User: The target is a transcriptional regulator.

Target sequence: MKNKAIEKAISIVGSQQLLAKRCGRSQPTVCDWLYGKNKVPVECVLRIVFATDGAVKAHEIRPDLPDLFPHPKGKSHAPDTQHTEVE

Starting nanobody: QVQLVESGGGLVQAGGSLRLSCAASGFTYPIYAMAWYRQAPGKQRELVAAIINDGIAYYADFVKGRFTISRGNAKNTVYLQMNSLSVEDTAVYYCATLERLRRGKYSFYWGQGTQVTVSS

Modelled complex:
Amino acid sequence: MKNKAIEKAISIVGSQQLLAKRCGRSQPTVCDWLYGKNKVPVECVLRIVFATDGAVKAHEIRPDLPDLFPHPKGKSHAPDTQHTEVE
Amino acid sequence: QVQLVESGGGLVQAGGSLRLSCAASGFTYPIYAMAWYRQAPGKQRELVAAIINDGIAYYADFVKGRFTISRGNAKNTVYLQMNSLSVEDTAVYYCATLERLRRGKYSFYWGQGTQVTVSS
Repeated sequence: MKNKAIEKAISIVGSQQLLAKRCGRSQPTVCDWLYGKNKVPVECVLRIVFATDGAVKAHEIRPDLPDLFPHPKGKSHAPDTQHTEVE
Repeated sequence: QVQLVESGGGLVQAGGSLRLSCAASGFTYPIYAMAWYRQAPGKQRELVAAIINDGIAYYADFVKGRFTISRGNAKNTVYLQMNSLSVEDTAVYYCATLERLRRGKYSFYWGQGTQVTVSS
């Protein structure tokens, strides 16, 4: 199953190779994101949002990280601690 | 020990401007990204703006060109220039940093926040 956020990003940017270039990554890495083999690294999330001029949202790329990328309709609190580790 | 110290908040009339500052210290590894979040009472916390180490900046849709995020020339410092403020911008603003530890591993840190209050 394809990752819908990454598929949309590829369509907007034009190709997997172009999206990879915008992220400082290889085309095979983007292919792995597209097919769900790897999660998008946190450092690439905002690069993808920027590359798509905001059409793809950060919370769509990494919905598992609501502390970093809150969903607009979600209920969020200030973090319980000043620190968390992420991938 | 890691510290994030926000400053520059306060009371301002609608249409006014504020500049928020955040000084980050105590990190062992390079800071990859710095960001501003905000949360008003009873509302969801929102990402306002972020800047990554190569200078790419992100802004939430509600910013509408009114805010600018920038890095200081020295040390791990980030600013948020907020112009054309409205009462809807009233919130606690939090500085945040993303420290790049190693190979795909990061530490995410939050400050204690600075209050911004916009009166009509």

Reply: All structures and binding changes described here are predicted, not measured.

User: The first round is I52L+A57W, in the binder's CDR2. I52 rests against target R47, and A57 only grazes target F50. Does predicted binding survive intact?

Reply: Yes, and it improves, so both changes carry forward. L52 still rests on R47, while W57 now lies against F50. The large ring probably covers hydrophobic surface that alanine hardly reaches, though this round cannot separate the two changes.

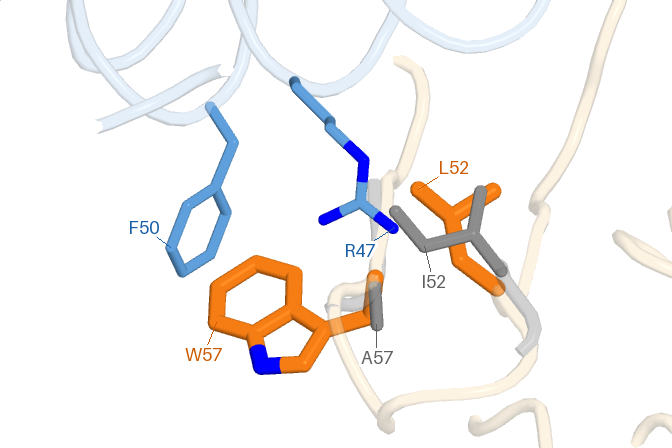
I52L+A57W with target R47 and F50, showing old side chains in gray, new ones in orange and target residues in blue. Here and below, any dashes link polar atoms that lie close in one sampled model; the discussion ignores those that don't recur across predictions.

User: W57A removes the ring lying against target F50. Is it expected to enhance or reduce affinity?

Reply: It is expected to reduce it, so W57 stays. Alanine again scarcely reaches F50. With L52 held constant, this shows that the tryptophan itself contributes, probably through aromatic packing.

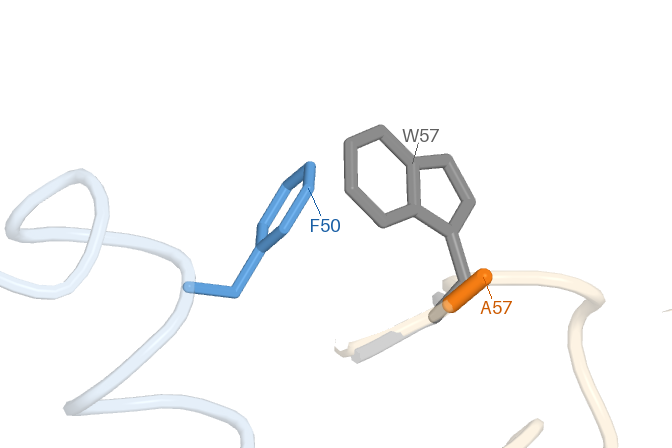
W57A beside target F50.

User: I56 contacts target R47 and F50, and W57 shares F50. I'm curious whether I56E+W57I is predicted to bind more firmly than the best design so far.

Reply: No, less firmly. E56 forms a salt bridge with R47, but neither new residue holds F50. Binder Y58 picks up F50 while losing target V49, and binder L52 leaves R47. The new charge pair apparently cannot replace the original hydrophobic packing.

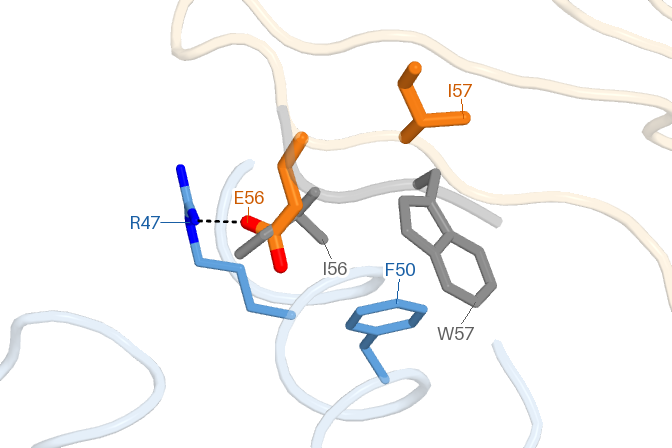
I56E+W57I with target R47 and F50.

User: In CDR3, Y106 contacts target V42, E43, V86 and E87, F108 contacts target L68 and T84, and Y109 leans on target H83. Does the modelled Y106W+F108Q+Y109E variant hold on more tightly?

Reply: Seemingly not; its predicted grip loosens greatly. No reliable bound arrangement emerges, so there are no new contacts to interpret. This aromatic stretch may anchor the loop, but no single change can be blamed.

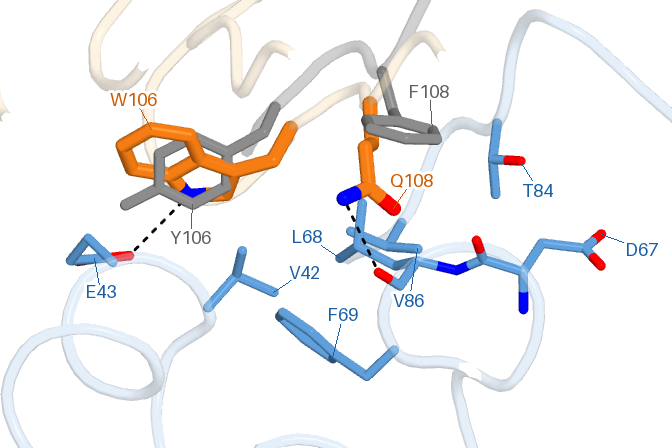
Y106W+F108Q with target V42, E43, L68, T84 and nearby residues.

User: N53 only brushes target R47, while K105 forms a salt bridge with target E85. Does predicted binding survive N53D+K105R intact?

Reply: Yes, intact but no better, so neither is kept. D53 gains a salt bridge to R47, and R105 preserves the one to E85. The added pair may only just repay the cost of taking its charges out of water.

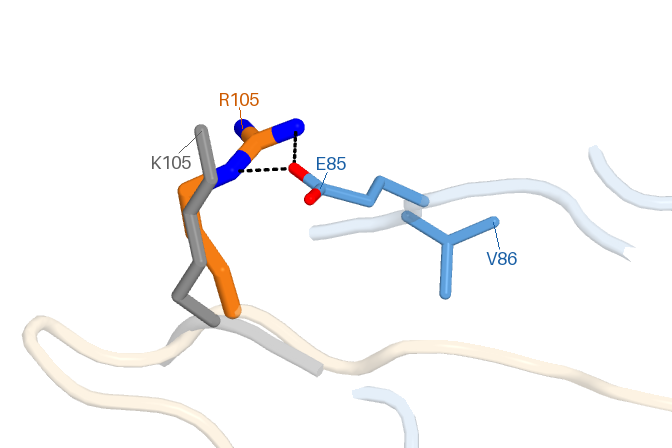
K105R with target E85 and V86.

User: L52 lies against target R47. Is L52E expected to raise or lower affinity?

Reply: It is expected to lower it sharply. E52 makes a salt bridge with R47, but binder I56 loses target F50, binder R100 loses its bridge to target E43, and binder F108 loses its packing against target T84. A charge at this packed position seems to unsettle the wider interface.

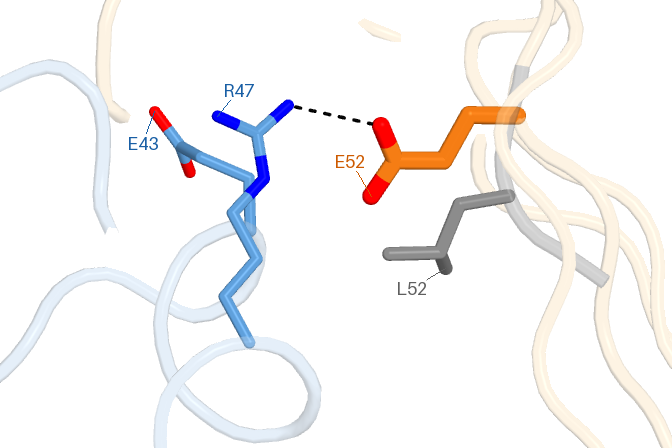
L52E with target E43 and R47.

User: Y29, in CDR1, has no lasting target contact, and I56 sits against target R47 and F50. I wonder whether Y29F+I56L gives firmer predicted binding than the best design so far.

Reply: No, about equally firm, and the pair is set aside. F29 also makes no lasting contact, and L56 keeps both partners. Position 56 appears to accept either branched hydrophobic side chain.

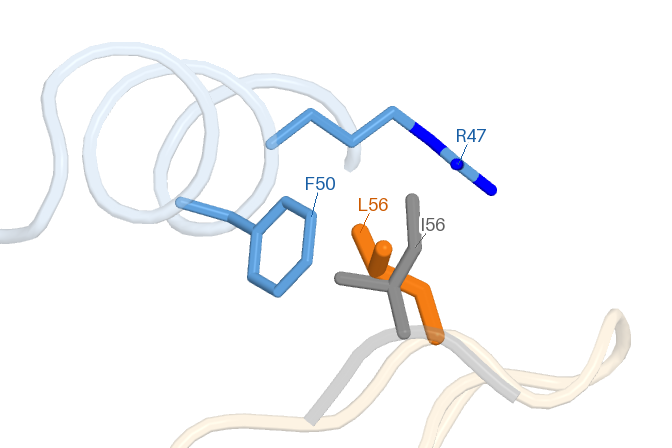
I56L with target R47 and F50.

User: L52 rests on target R47, R103 sits near the similarly charged target R25, and K105 pairs with target E85. Is the L52I+R103P+K105L variant predicted to hold on more tightly?

Reply: Seemingly not; its grip loosens greatly. I52 only skims target L46 and R47, P103 has no stable contact, and L105 cannot form the salt bridge. Those losses, perhaps with proline distorting the loop, probably outweigh any relief of repulsion, though their separate effects are unknown.

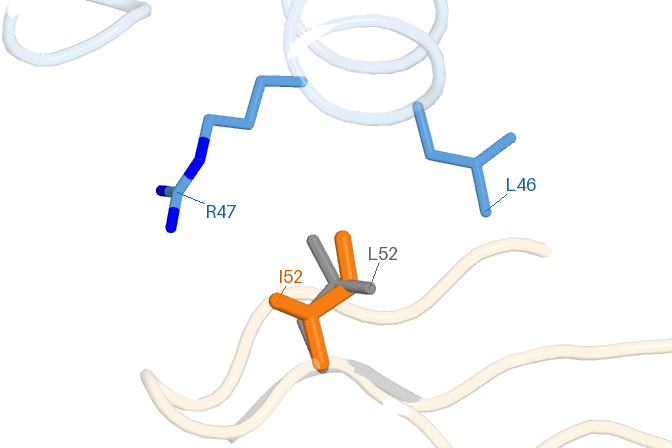
L52I with target L46 and R47.

User: Y58, in CDR2, nestles against target L46 and V49. Does modelled binding survive Y58S intact?

Reply: No, it weakens greatly. S58 loses L46 and hardly reaches V49. Serine is probably too small to cover this hydrophobic patch on the target helix.

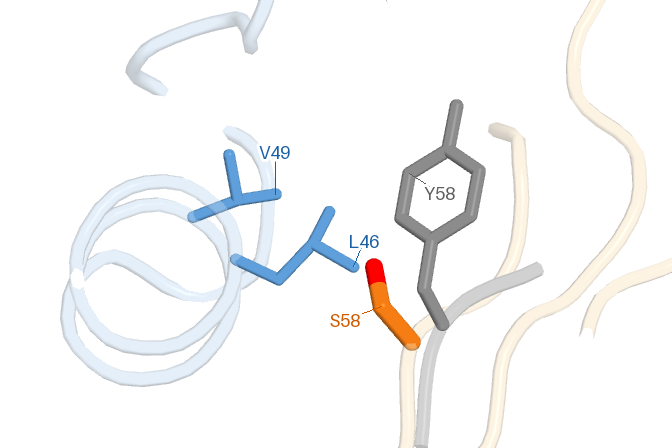
Y58S with target L46 and V49.

User: In CDR3, L98 touches target V42, while F108 lies against target L68 and T84 and pairs its backbone with T84. Is L98I+F108Y expected to enhance or reduce affinity?

Reply: It is expected to do neither, so the best design so far stands. I98 keeps V42 and adds L68. Y108 retains the old contacts, reaches target V86 and hydrogen-bonds to target D67. The extra contacts bring no clear gain, and the structure does not explain why.

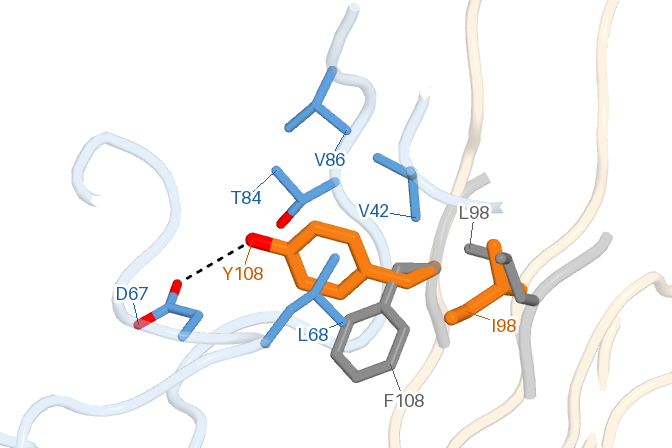
L98I+F108Y with target V42, D67, L68, T84 and V86.

User: Y58R replaces the ring on target L46 and V49 with a long, charged side chain. I'm curious whether the target is predicted to be held more firmly than by the best design so far.

Reply: No, far less firmly, and the binder finds no dependable placement. Together with the serine result, this suggests that the patch needs a broad nonpolar face, which length alone does not supply.

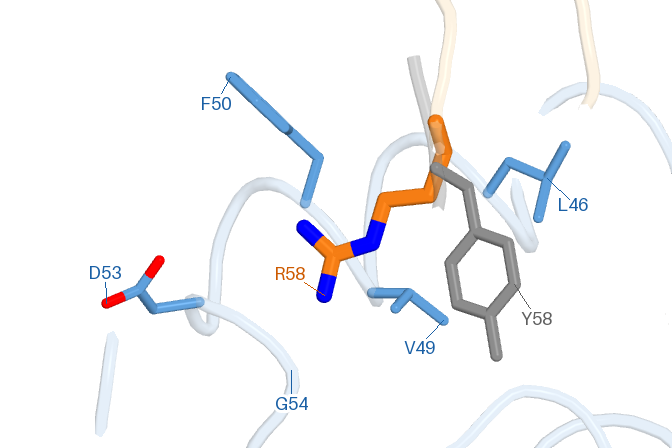
Y58R with target L46, V49, F50, D53 and G54.

User: R100, in CDR3, forms a salt bridge with target E43. Does the R100K variant hold on more tightly?

Reply: Seemingly not; its computed grip stays similar, and R100 remains. Lysine makes the same bridge, so the positive charge probably matters more than the group carrying it.

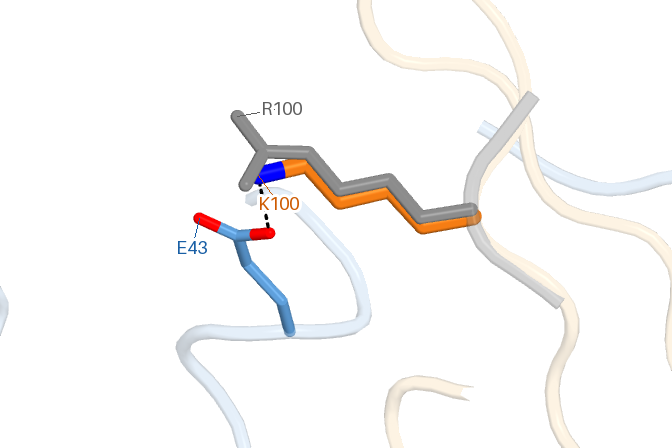
R100K beside target E43.

User: Y32, in CDR1, leans on target E43 and hydrogen-bonds to target R47. Does predicted binding survive Y32N intact?

Reply: Yes, and it improves, making this the best design so far. N32 gives up the R47 bond but stays against E43 and hydrogen-bonds to it. Binder L47 and L52 also settle onto target L46, so replacing the bulky ring may let the nanobody fit the helix better.

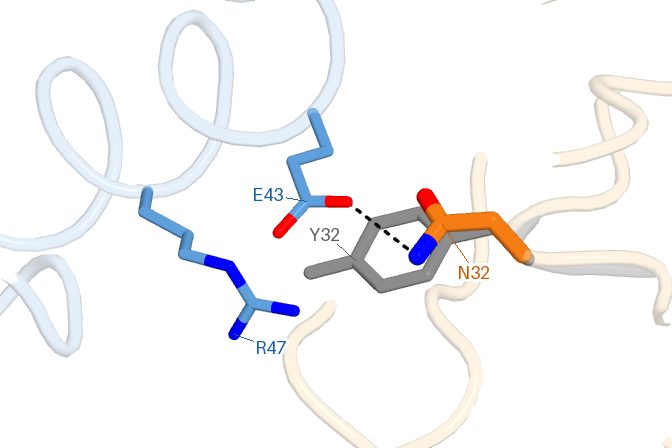
Y32N with target E43 and R47.

User: Now N32 bonds to target E43, N53 grazes target R47, and K105 only brushes target V86 and E87. Is N32K+N53E+K105R expected to raise or lower affinity?

Reply: It is expected to raise it, and all three carry forward. K32 rests on E43 without the hydrogen bond, E53 has no lasting contact, and R105 lies along target E85 and forms a salt bridge with it. That restored bridge may help, but K105R brought no gain alongside N53D earlier, and nothing here isolates one change.

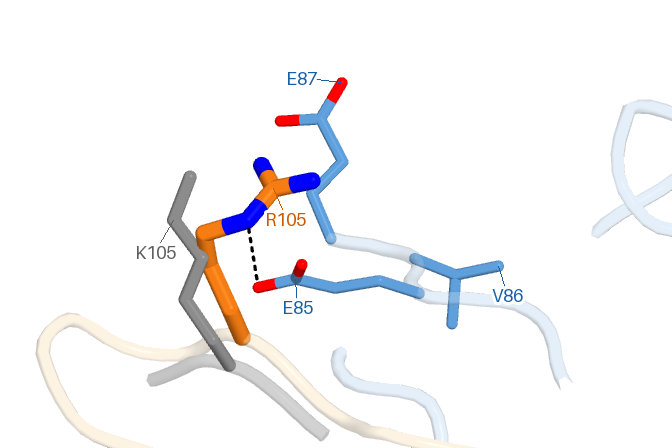
K105R with target E85, V86 and E87.

User: F108 sits against target L68 and T84. I wonder whether F108L gives firmer predicted binding than the best design so far.

Reply: No, less firm. L108 keeps L68 and the backbone bond to T84, but no longer packs against T84. Binder Y106 also loses target V42. A flat aromatic ring probably fills this site better and supports the neighbouring loop.

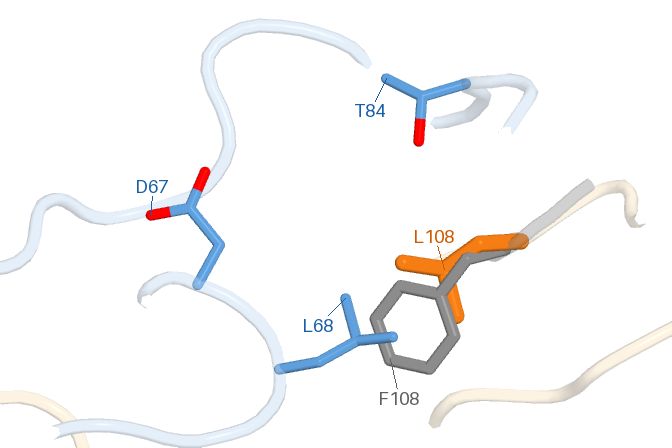
F108L with target D67, L68 and T84.

User: Y58 covers target L46 and V49, and Y109 leans on target H83. Does the Y58F+Y109R variant hold on more tightly?

Reply: Seemingly not; its predicted grip stays similar, so neither is adopted. Both new residues keep those contacts. This suggests that position 58 needs its ring more than its hydroxyl, and that position 109 need not be aromatic.

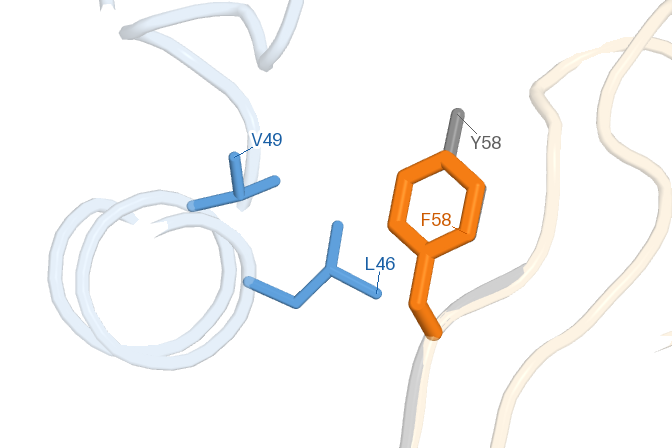
Y58F with target L46 and V49.

User: F108 rests on target L68 and T84, and Y109 on target H83. Does computed binding survive F108R+Y109N intact?

Reply: No, it weakens greatly. R108 keeps L68, forms a salt bridge with target D67 and hydrogen-bonds to T84, while N109 hydrogen-bonds to H83. However, packing against T84 and H83 disappears, and binder K32 and L98 come off target E43. Polar bonds seem a poor substitute for that packing, though either change could be responsible.

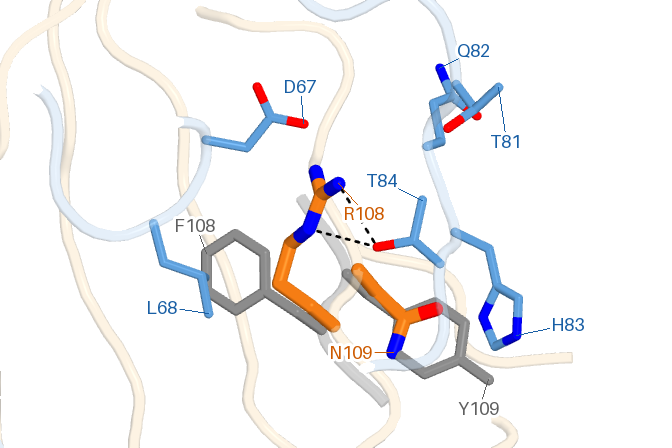
F108R+Y109N with target D67, L68, H83, T84 and nearby residues.

User: Which design is best overall?

Reply: The one carrying Y32K+I52L+N53E+A57W+K105R. It is predicted to bind far better than the starting nanobody, with a confidently modelled interface.

Final sequence: QVQLVESGGGLVQAGGSLRLSCAASGFTYPIKAMAWYRQAPGKQRELVAAILEDGIWYYADFVKGRFTISRGNAKNTVYLQMNSLSVEDTAVYYCATLERLRRGRYSFYWGQGTQVTVSS

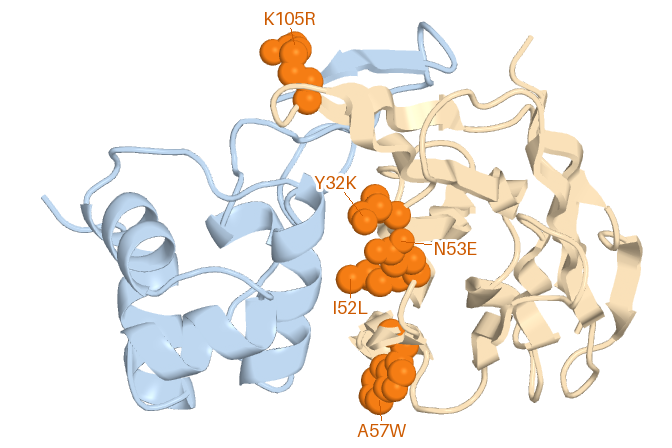
The final complex, with the target pale blue, the binder pale orange and side chains that differ from the start as orange spheres.

User: What does this target want from a binder?

Reply: The predictions favor hydrophobic cover for the target helix bearing L46, R47, V49 and F50. On the binder, that means leucine at 52, isoleucine or leucine at 56, tryptophan at 57, and tyrosine or phenylalanine at 58.

They also favor an aromatic ring at binder position 108, against target L68 and T84. Binder Y106, F108 and W110 pair their backbones with target V86, T84 and Q82, although Y106 is never changed alone and W110 is untested. Positive side chains at binder positions 100 and 105 suit target E43 and E85. At binder position 32, asparagine does better than tyrosine, and lysine works in the final combination.

The predictions disfavor small or charged residues in the packed positions: glutamate at 52, alanine at 57, serine or arginine at 58, and combinations that put glutamate at 56 or glutamine or arginine at 108. Several of these gain a salt bridge yet lose predicted affinity, so preserving the packing comes first.